A leucine on a β-strand, with two phenylalanines and a valine sharing the same patch, gave this site its hydrophobic character. The target was a DUF2187 domain-containing protein from Bacillaceae, and the binder was a nanobody (VHH). All structures and changes in binding described here were computed, and none was checked by experiment.

Target sequence: MDAFANKQRTLQNVQVGDLVLCSRHGIAFFGTVTKVKESSVIVKLSQEDAQKLDLETPFTVVSHKNYVIKQ

Starting nanobody: QVKLQESGGGLVQPGESLTLSCAVSVRLDDLLLAGWYRQAPGKQREMVASIFGEDNTTYLDSVKGRFTVSRDNTKNTVKLQMNSLKPEDTAIYYCNAYIRYGRYAIEYWGQGTQVTVSS

The two are predicted to dock like this:
Amino acid sequence: MDAFANKQRTLQNVQVGDLVLCSRHGIAFFGTVTKVKESSVIVKLSQEDAQKLDLETPFTVVSHKNYVIKQ
Amino acid sequence: QVKLQESGGGLVQPGESLTLSCAVSVRLDDLLLAGWYRQAPGKQREMVASIFGEDNTTYLDSVKGRFTVSRDNTKNTVKLQMNSLKPEDTAIYYCNAYIRYGRYAIEYWGQGTQVTVSS
């Protein structure tokens, strides 16, 4: 359980284009929201961070519990 | 108003050590990600070390094994221990932190502290 564990957030507070600070298995990464889904967002991250997370593409799904919005 | 204040910079000889401290004006409970960046004249700013949460650290390859980033929750500081300093470590070192406010995080920077390793 990482530092982002919160109550579920509402969809109305996050938008496509937002920069988000995410965590996965203790790894922090930044991503830009490309799609907002009911329980998650799809984010695009840097090629470097995609490699660190063993992703084949720079896109990944992040639950609303696992990011904060960079203001 | 959150404030980051670096200290501990100075002039040292190659092979010596310095400890940089970053005093954070709010409790570290809401500190999500903190780190140290450096910028040498004519070069781009680069991440040197970061700490996510309490103990998840990442380092620039050229400083691994020589530098250690840590949090001191009792003193409300983020520290960078720099051992085996080299002339190429000469730079202004900046503290950076992301502080959580509910579902948002705000990025803060210190003013920087000069580290000079004589050649």

Numbering runs sequentially along each chain, with no antibody scheme. In the starting model, CDR1 laid L32 against target F4, L21 and V68, and L33 against target L21 and F30. From CDR2, F52 covered target F4, S23, G26 and A28, while N56 touched target G26.

In CDR3, Y98 rested on target L21, F30 and K70, and R100 lay on target V68 and hydrogen-bonded to the backbone of target A3. The main chain of R103 paired with target I69, and that of A105 with target I69 and Q71. Y104 leaned on those same residues, and E107 formed a salt bridge with target K70. Each step below mutated the parent, meaning the best nanobody up to that point.

Step 1 made D30N and R103G, and predicted binding improved. Position 30 in CDR1 had no stable contact as either residue, and position 103 kept its backbone hydrogen bond with target I69, which needs no side chain. Glycine may have eased the loop's conformation, but the contacts did not explain the gain or show which mutation supplied it. Both were carried forward in the new parent.

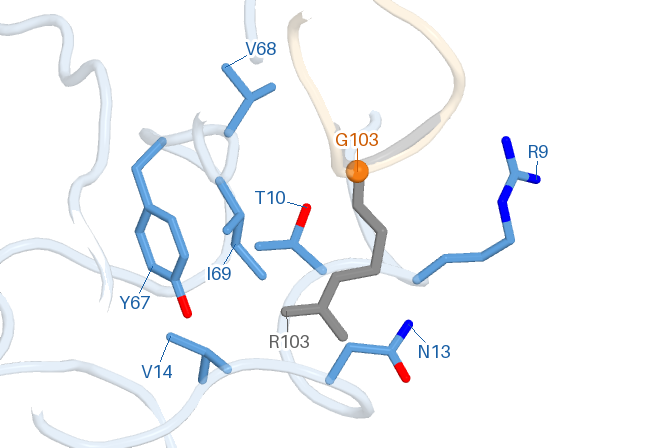
R103G is shown near target R9, T10, N13 and I69, with the old side chain in gray, the new residue in orange and target residues in blue. Dashes in these pictures mark polar contacts in a single prediction; the text goes by what most predictions agree on, which may be fewer bonds.

Step 2, R100L with Y104S, scored far below the parent. There, R100 had rested on target V68, while Y104 had covered target I69 and Q71 and hydrogen-bonded to target N13. The variant could not be placed reliably on the target. Losing the broad tyrosine ring was a plausible cost, although this pair alone could not separate the mutations.

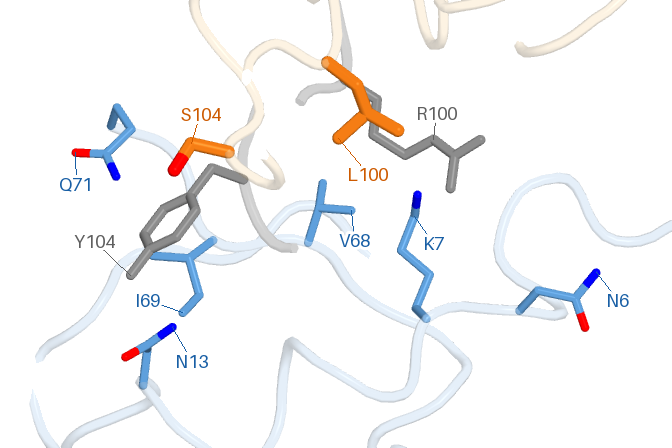
R100L and Y104S are overlaid on the parent's pose beside target N13, V68, I69 and Q71.

In step 3, F52W and Y98T greatly reduced predicted binding. F52 had sat against target F4, S23 and the stretch from G26 to A28, and Y98 against target L21, F30 and K70. No dependable complex emerged. Tryptophan may have been too bulky for the first surface, or threonine too short to span the second.

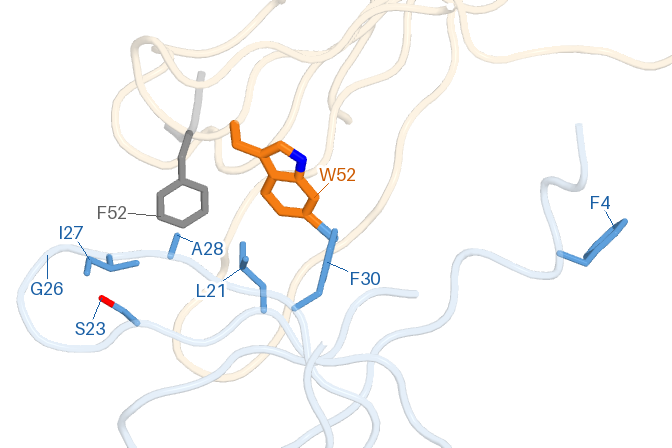
F52W appears among target F4, S23, G26, I27 and A28.

Step 4 combined L33N with F52V and ranked far lower. The modelled arrangement became uncertain, leaving only the old contacts to reason from. Asparagine put a polar amide where leucine had covered target L21 and F30, and valine offered much less reach than the F52 ring. Either could have left hydrophobic target surface poorly covered.

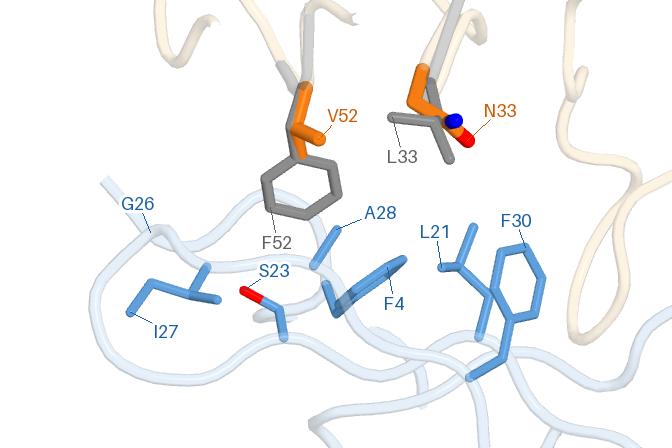
L33N and F52V are superimposed on the parent's pose near target F4, L21, A28 and F30.

With L32S and Y104P, step 5 was far less likely to bind, by the model. L32 had bridged target F4, L21 and V68, a greasy group that a small hydroxyl side chain would suit poorly. Proline removed the ring lying on target I69 and Q71, and may also have distorted the backbone pairing on either side. Without a trustworthy pose, both explanations remained guesses.

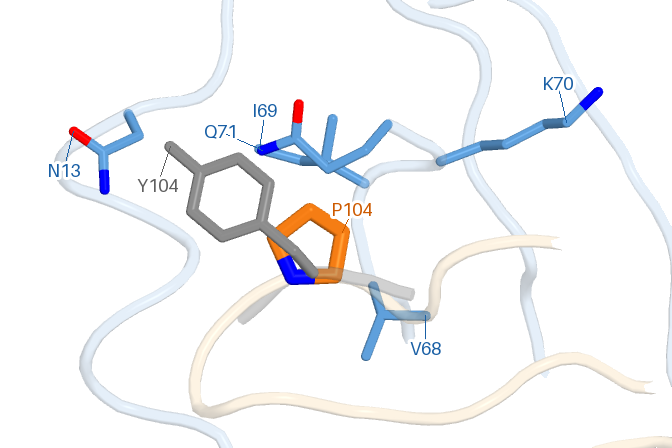
Y104P is laid onto the parent's pose beside target N13, I69 and Q71.

Step 6 introduced G102H and Y104F, which scored far below the parent. G102 had only grazed target K7 and V68, and histidine found no lasting partner. F104 still lay on target I69 and Q71 but, lacking the hydroxyl, lost the hydrogen bond to target N13. Elsewhere, N56 left target G26 and Y98 left target L21. The missing bond could have mattered, as could a loop shift caused by replacing glycine.

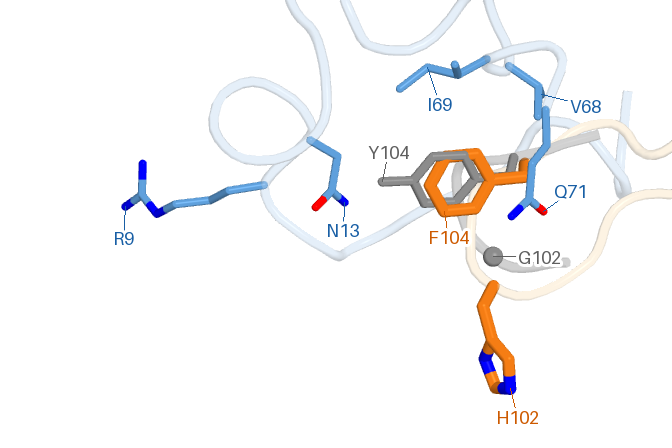
G102H and Y104F are drawn with target R9, N13, V68, I69 and Q71.

For L33F and R100D in step 7, predicted binding fell sharply. The model settled on no convincing complex. Phenylalanine kept position 33 hydrophobic but may have crowded target L21 and F30. Aspartate reversed the charge at position 100 and removed most of the aliphatic stem available to lie against target V68.

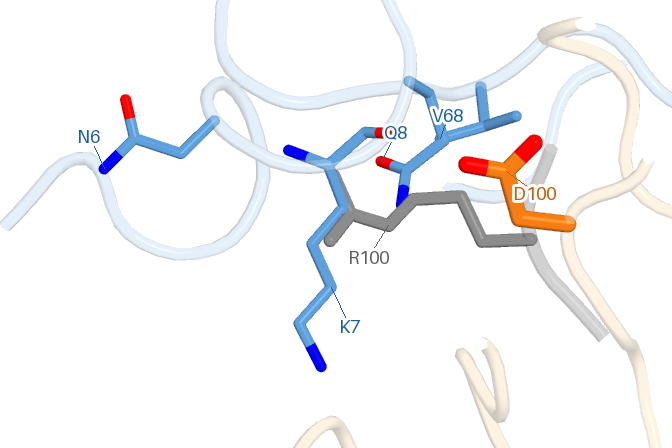
R100D is shown alongside target N6, K7, Q8 and V68.

Step 8 paired N56E with Y98H and ranked far below the parent. N56 had touched target G26, which offers no side chain to balance a glutamate's charge. Histidine kept a ring at position 98, but a smaller, more polar one that probably suited target L21 and F30 less well. The new contacts were too uncertain to read.

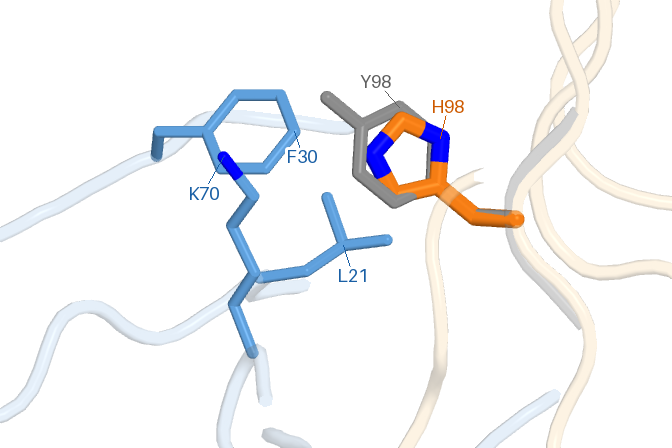
Y98H is overlaid on the parent's pose with target L21, F30 and K70.

G103L and Y104S, in step 9, reduced predicted binding. L103 kept the backbone bond with target I69 and added packing against target R9 and N13, while R100 regained its bond to the backbone of target A3. S104 touched and hydrogen-bonded to target Q71, but no longer reached target I69 or N13. The added contacts apparently did not make up for losing the tyrosine, the glycine's flexibility, or both.

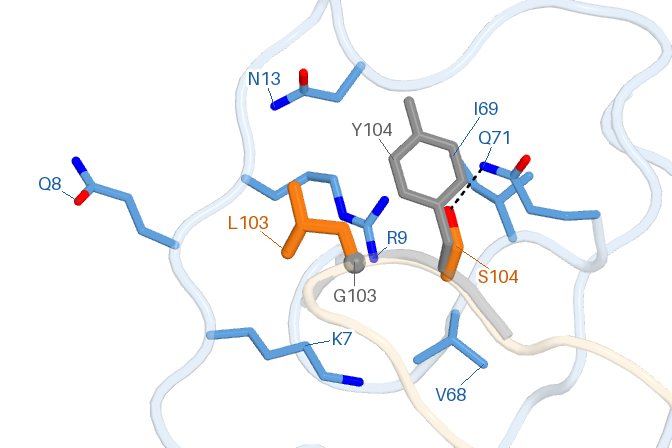
G103L and Y104S appear with target R9, N13, I69 and Q71.

Step 10 tried L33Q with G103L and scored far lower than the parent. This time no reliable pose was found. Because L103 had been compatible with a defined complex in step 9, suspicion fell mainly on glutamine, a polar replacement facing target L21 and F30, though it was not tested alone.

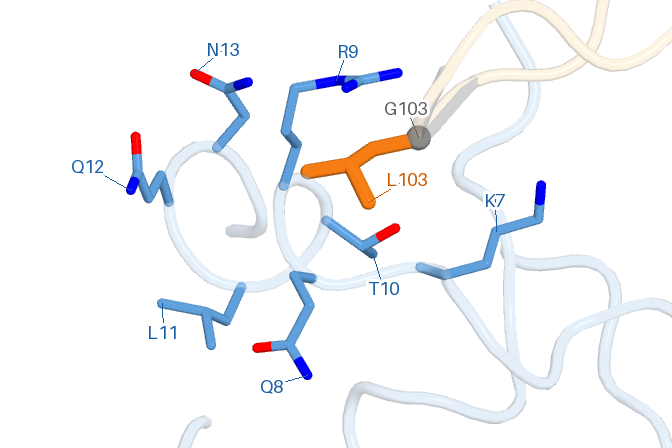
G103L is superimposed on the parent's pose along target residues K7 to N13.

Step 11 made R100L and Y101R, and the design ranked higher. Where R100 had lain on target V68, L100 packed against target K7 and R9. Position 101 had no stable contact before or after. Around them, D29 gained a backbone hydrogen bond to target K7, L32 also reached that lysine, and G103 switched its backbone partner from target I69 to T10, while Y98 lost touch with target L21.

Leucine could plausibly lie along the hydrocarbon stems of lysine and arginine without the repulsion that R100 would meet, although an indirect contribution from R101 was possible too. The result also pointed toward Y104S as the likelier problem in step 2. Both mutations joined D30N and R103G in the new parent.

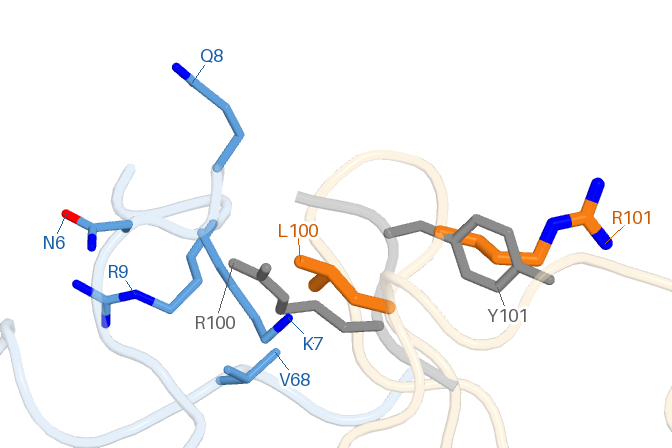
R100L and Y101R are shown near target K7, R9 and V68.

In step 12, L32F and A105G left the nanobody far less likely to bind, by the model. L32 had fitted among target F4, K7, L21 and V68, where a rigid ring may have been too large. Glycine removed the A105 methyl group from target V68 and may have loosened the backbone paired with target I69 and Q71. There was no credible pose against which to check either idea.

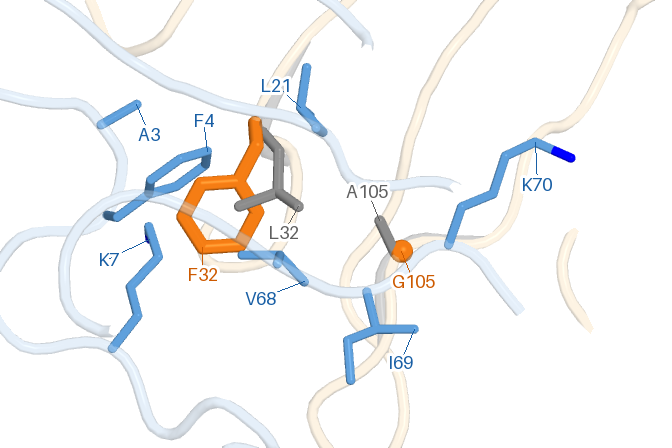
L32F and A105G are laid onto the parent's pose among target F4, K7, L21, V68 and I69.

Step 13, N56L with A105T, ranked far lower. Its placement on the target was unresolved. Leucine took away the polar amide beside target G26, and threonine brought a branched, hydroxyl-bearing side chain to where alanine had met target V68. Threonine generally suits strands, so any cost there more likely came from local fit.

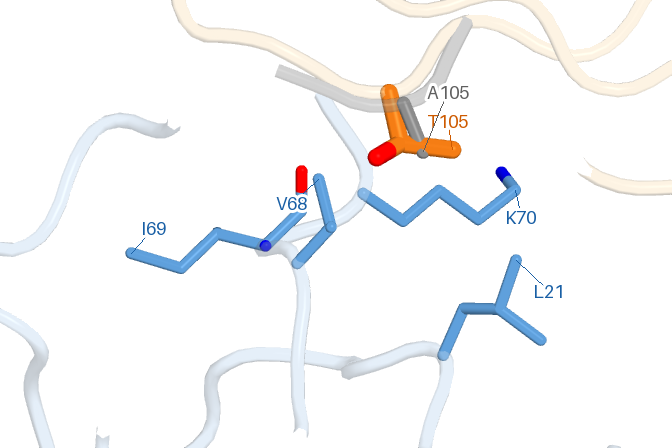
A105T is overlaid on the parent's pose next to target L21, V68, I69 and K70.

Step 14 brought G103S and A105L, and scored below the parent. S103 exchanged the bonds to target T10 for a backbone hydrogen bond to target Q12. L105 preserved the pairing with target I69 and Q71 and reached target L21 as well as V68. Meanwhile L32 lost target L21, F52 lost target I27, L100 moved from target K7 to V68, and N56 gained a bond to the backbone of target G26. The larger residue at 105 was thus accommodated, but perhaps by displacing its neighbours.

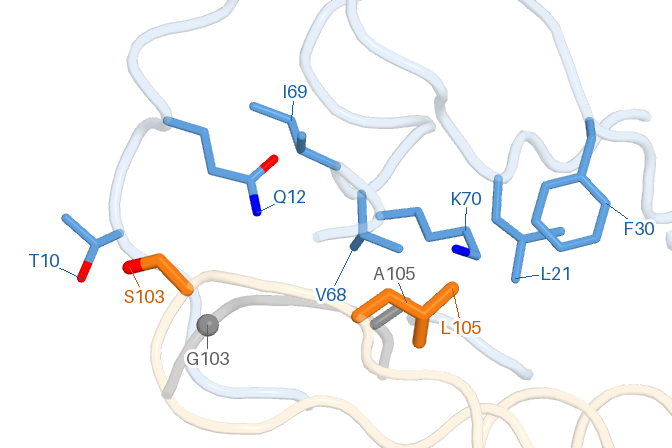
G103S and A105L are drawn with target T10, Q12, L21, V68 and I69.

After F52L and Y104F in step 15, predicted binding was greatly reduced. In this parent, F52 had spread across target A3, F4, S23, G26, I27 and A28, and Y104 across target T10, I69 and Q71. Both mutations were chemically mild, yet the model could not position the variant with confidence. The flat ring at 52, the hydroxyl at 104, or both seemed to matter beyond simple hydrophobicity.

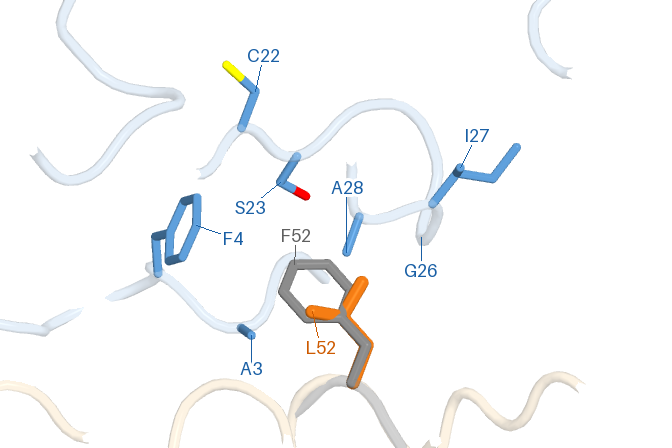
F52L is superimposed on the parent's pose with target F4, S23, G26, I27 and A28.

Step 16 combined L32G and F52E and scored far below the parent. It gave no well-defined complex. Glycine removed the side chain that had covered target F4, L21 and V68, while glutamate placed a charge against a largely nonpolar surface. Together they probably stripped away much of the packing around target F4.

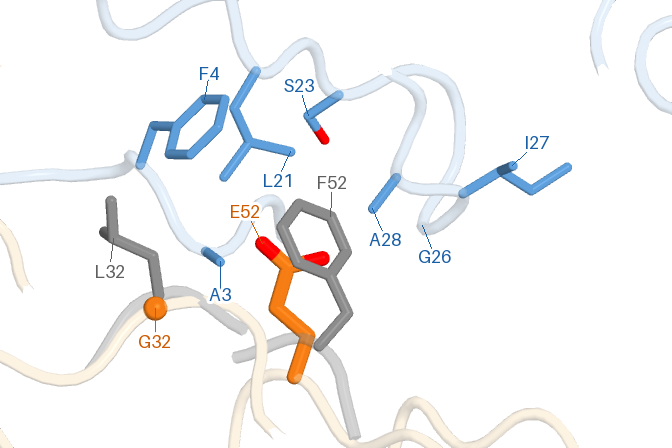
L32G and F52E are laid onto the parent's pose near target F4, L21, S23 and A28.

With I99F and G103R, step 17 ranked lower. Neither residue at position 99 held a steady contact. The restored R103 packed against target N6 and R9, hydrogen-bonded to the backbones of target H64 and Y67, and paired with target I69 in place of T10. However, D29 lost its bond to target K7, and L32 lost target K7 and V68. Arginine's new contacts may have come at the expense of CDR1, though F99 could also have reshaped the loop.

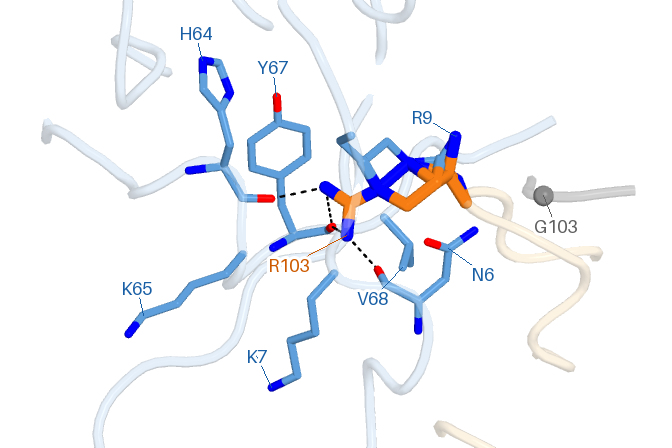
G103R appears among target N6, R9, H64 and Y67.

The best design overall was the one from step 11, carrying D30N, R100L, Y101R and R103G. It ranked far above the starting nanobody, and its interface was predicted with confidence.

Final nanobody: QVKLQESGGGLVQPGESLTLSCAVSVRLDNLLLAGWYRQAPGKQREMVASIFGEDNTTYLDSVKGRFTVSRDNTKNTVKLQMNSLKPEDTAIYYCNAYILRGGYAIEYWGQGTQVTVSS

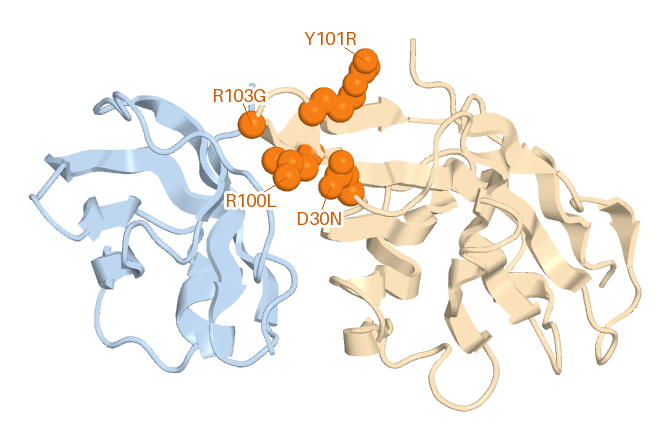
The whole final complex is shown with the target in pale blue, the nanobody in pale orange and the side chains that differ from the start as orange spheres.

The predictions favored a binder that covered the target's F4, L21, A28, F30 and V68 patch with closely sized hydrophobic side chains: leucines at 32 and 33, phenylalanine at 52 and tyrosine at 98. Along target V68 to Q71, they favored tyrosine at 104 and a small alanine at 105 with its backbone paired to the target. Binder N56 stayed against target G26, and the E107 salt bridge to target K70 persisted, though it was never varied.

The room for improvement appeared to lie mainly in the part of CDR3 facing target K7 to T10, where the preferred design had leucine at 100 and glycines at 102 and 103 making backbone hydrogen bonds. Since mutations came in pairs, each single-position preference is an inference. On that basis, the things to avoid were polar or charged replacements on the hydrophobic patch, larger or smaller side chains at its established contacts, loss of the tyrosine at 104, and extra CDR3 contacts that came with CDR1 losing its own.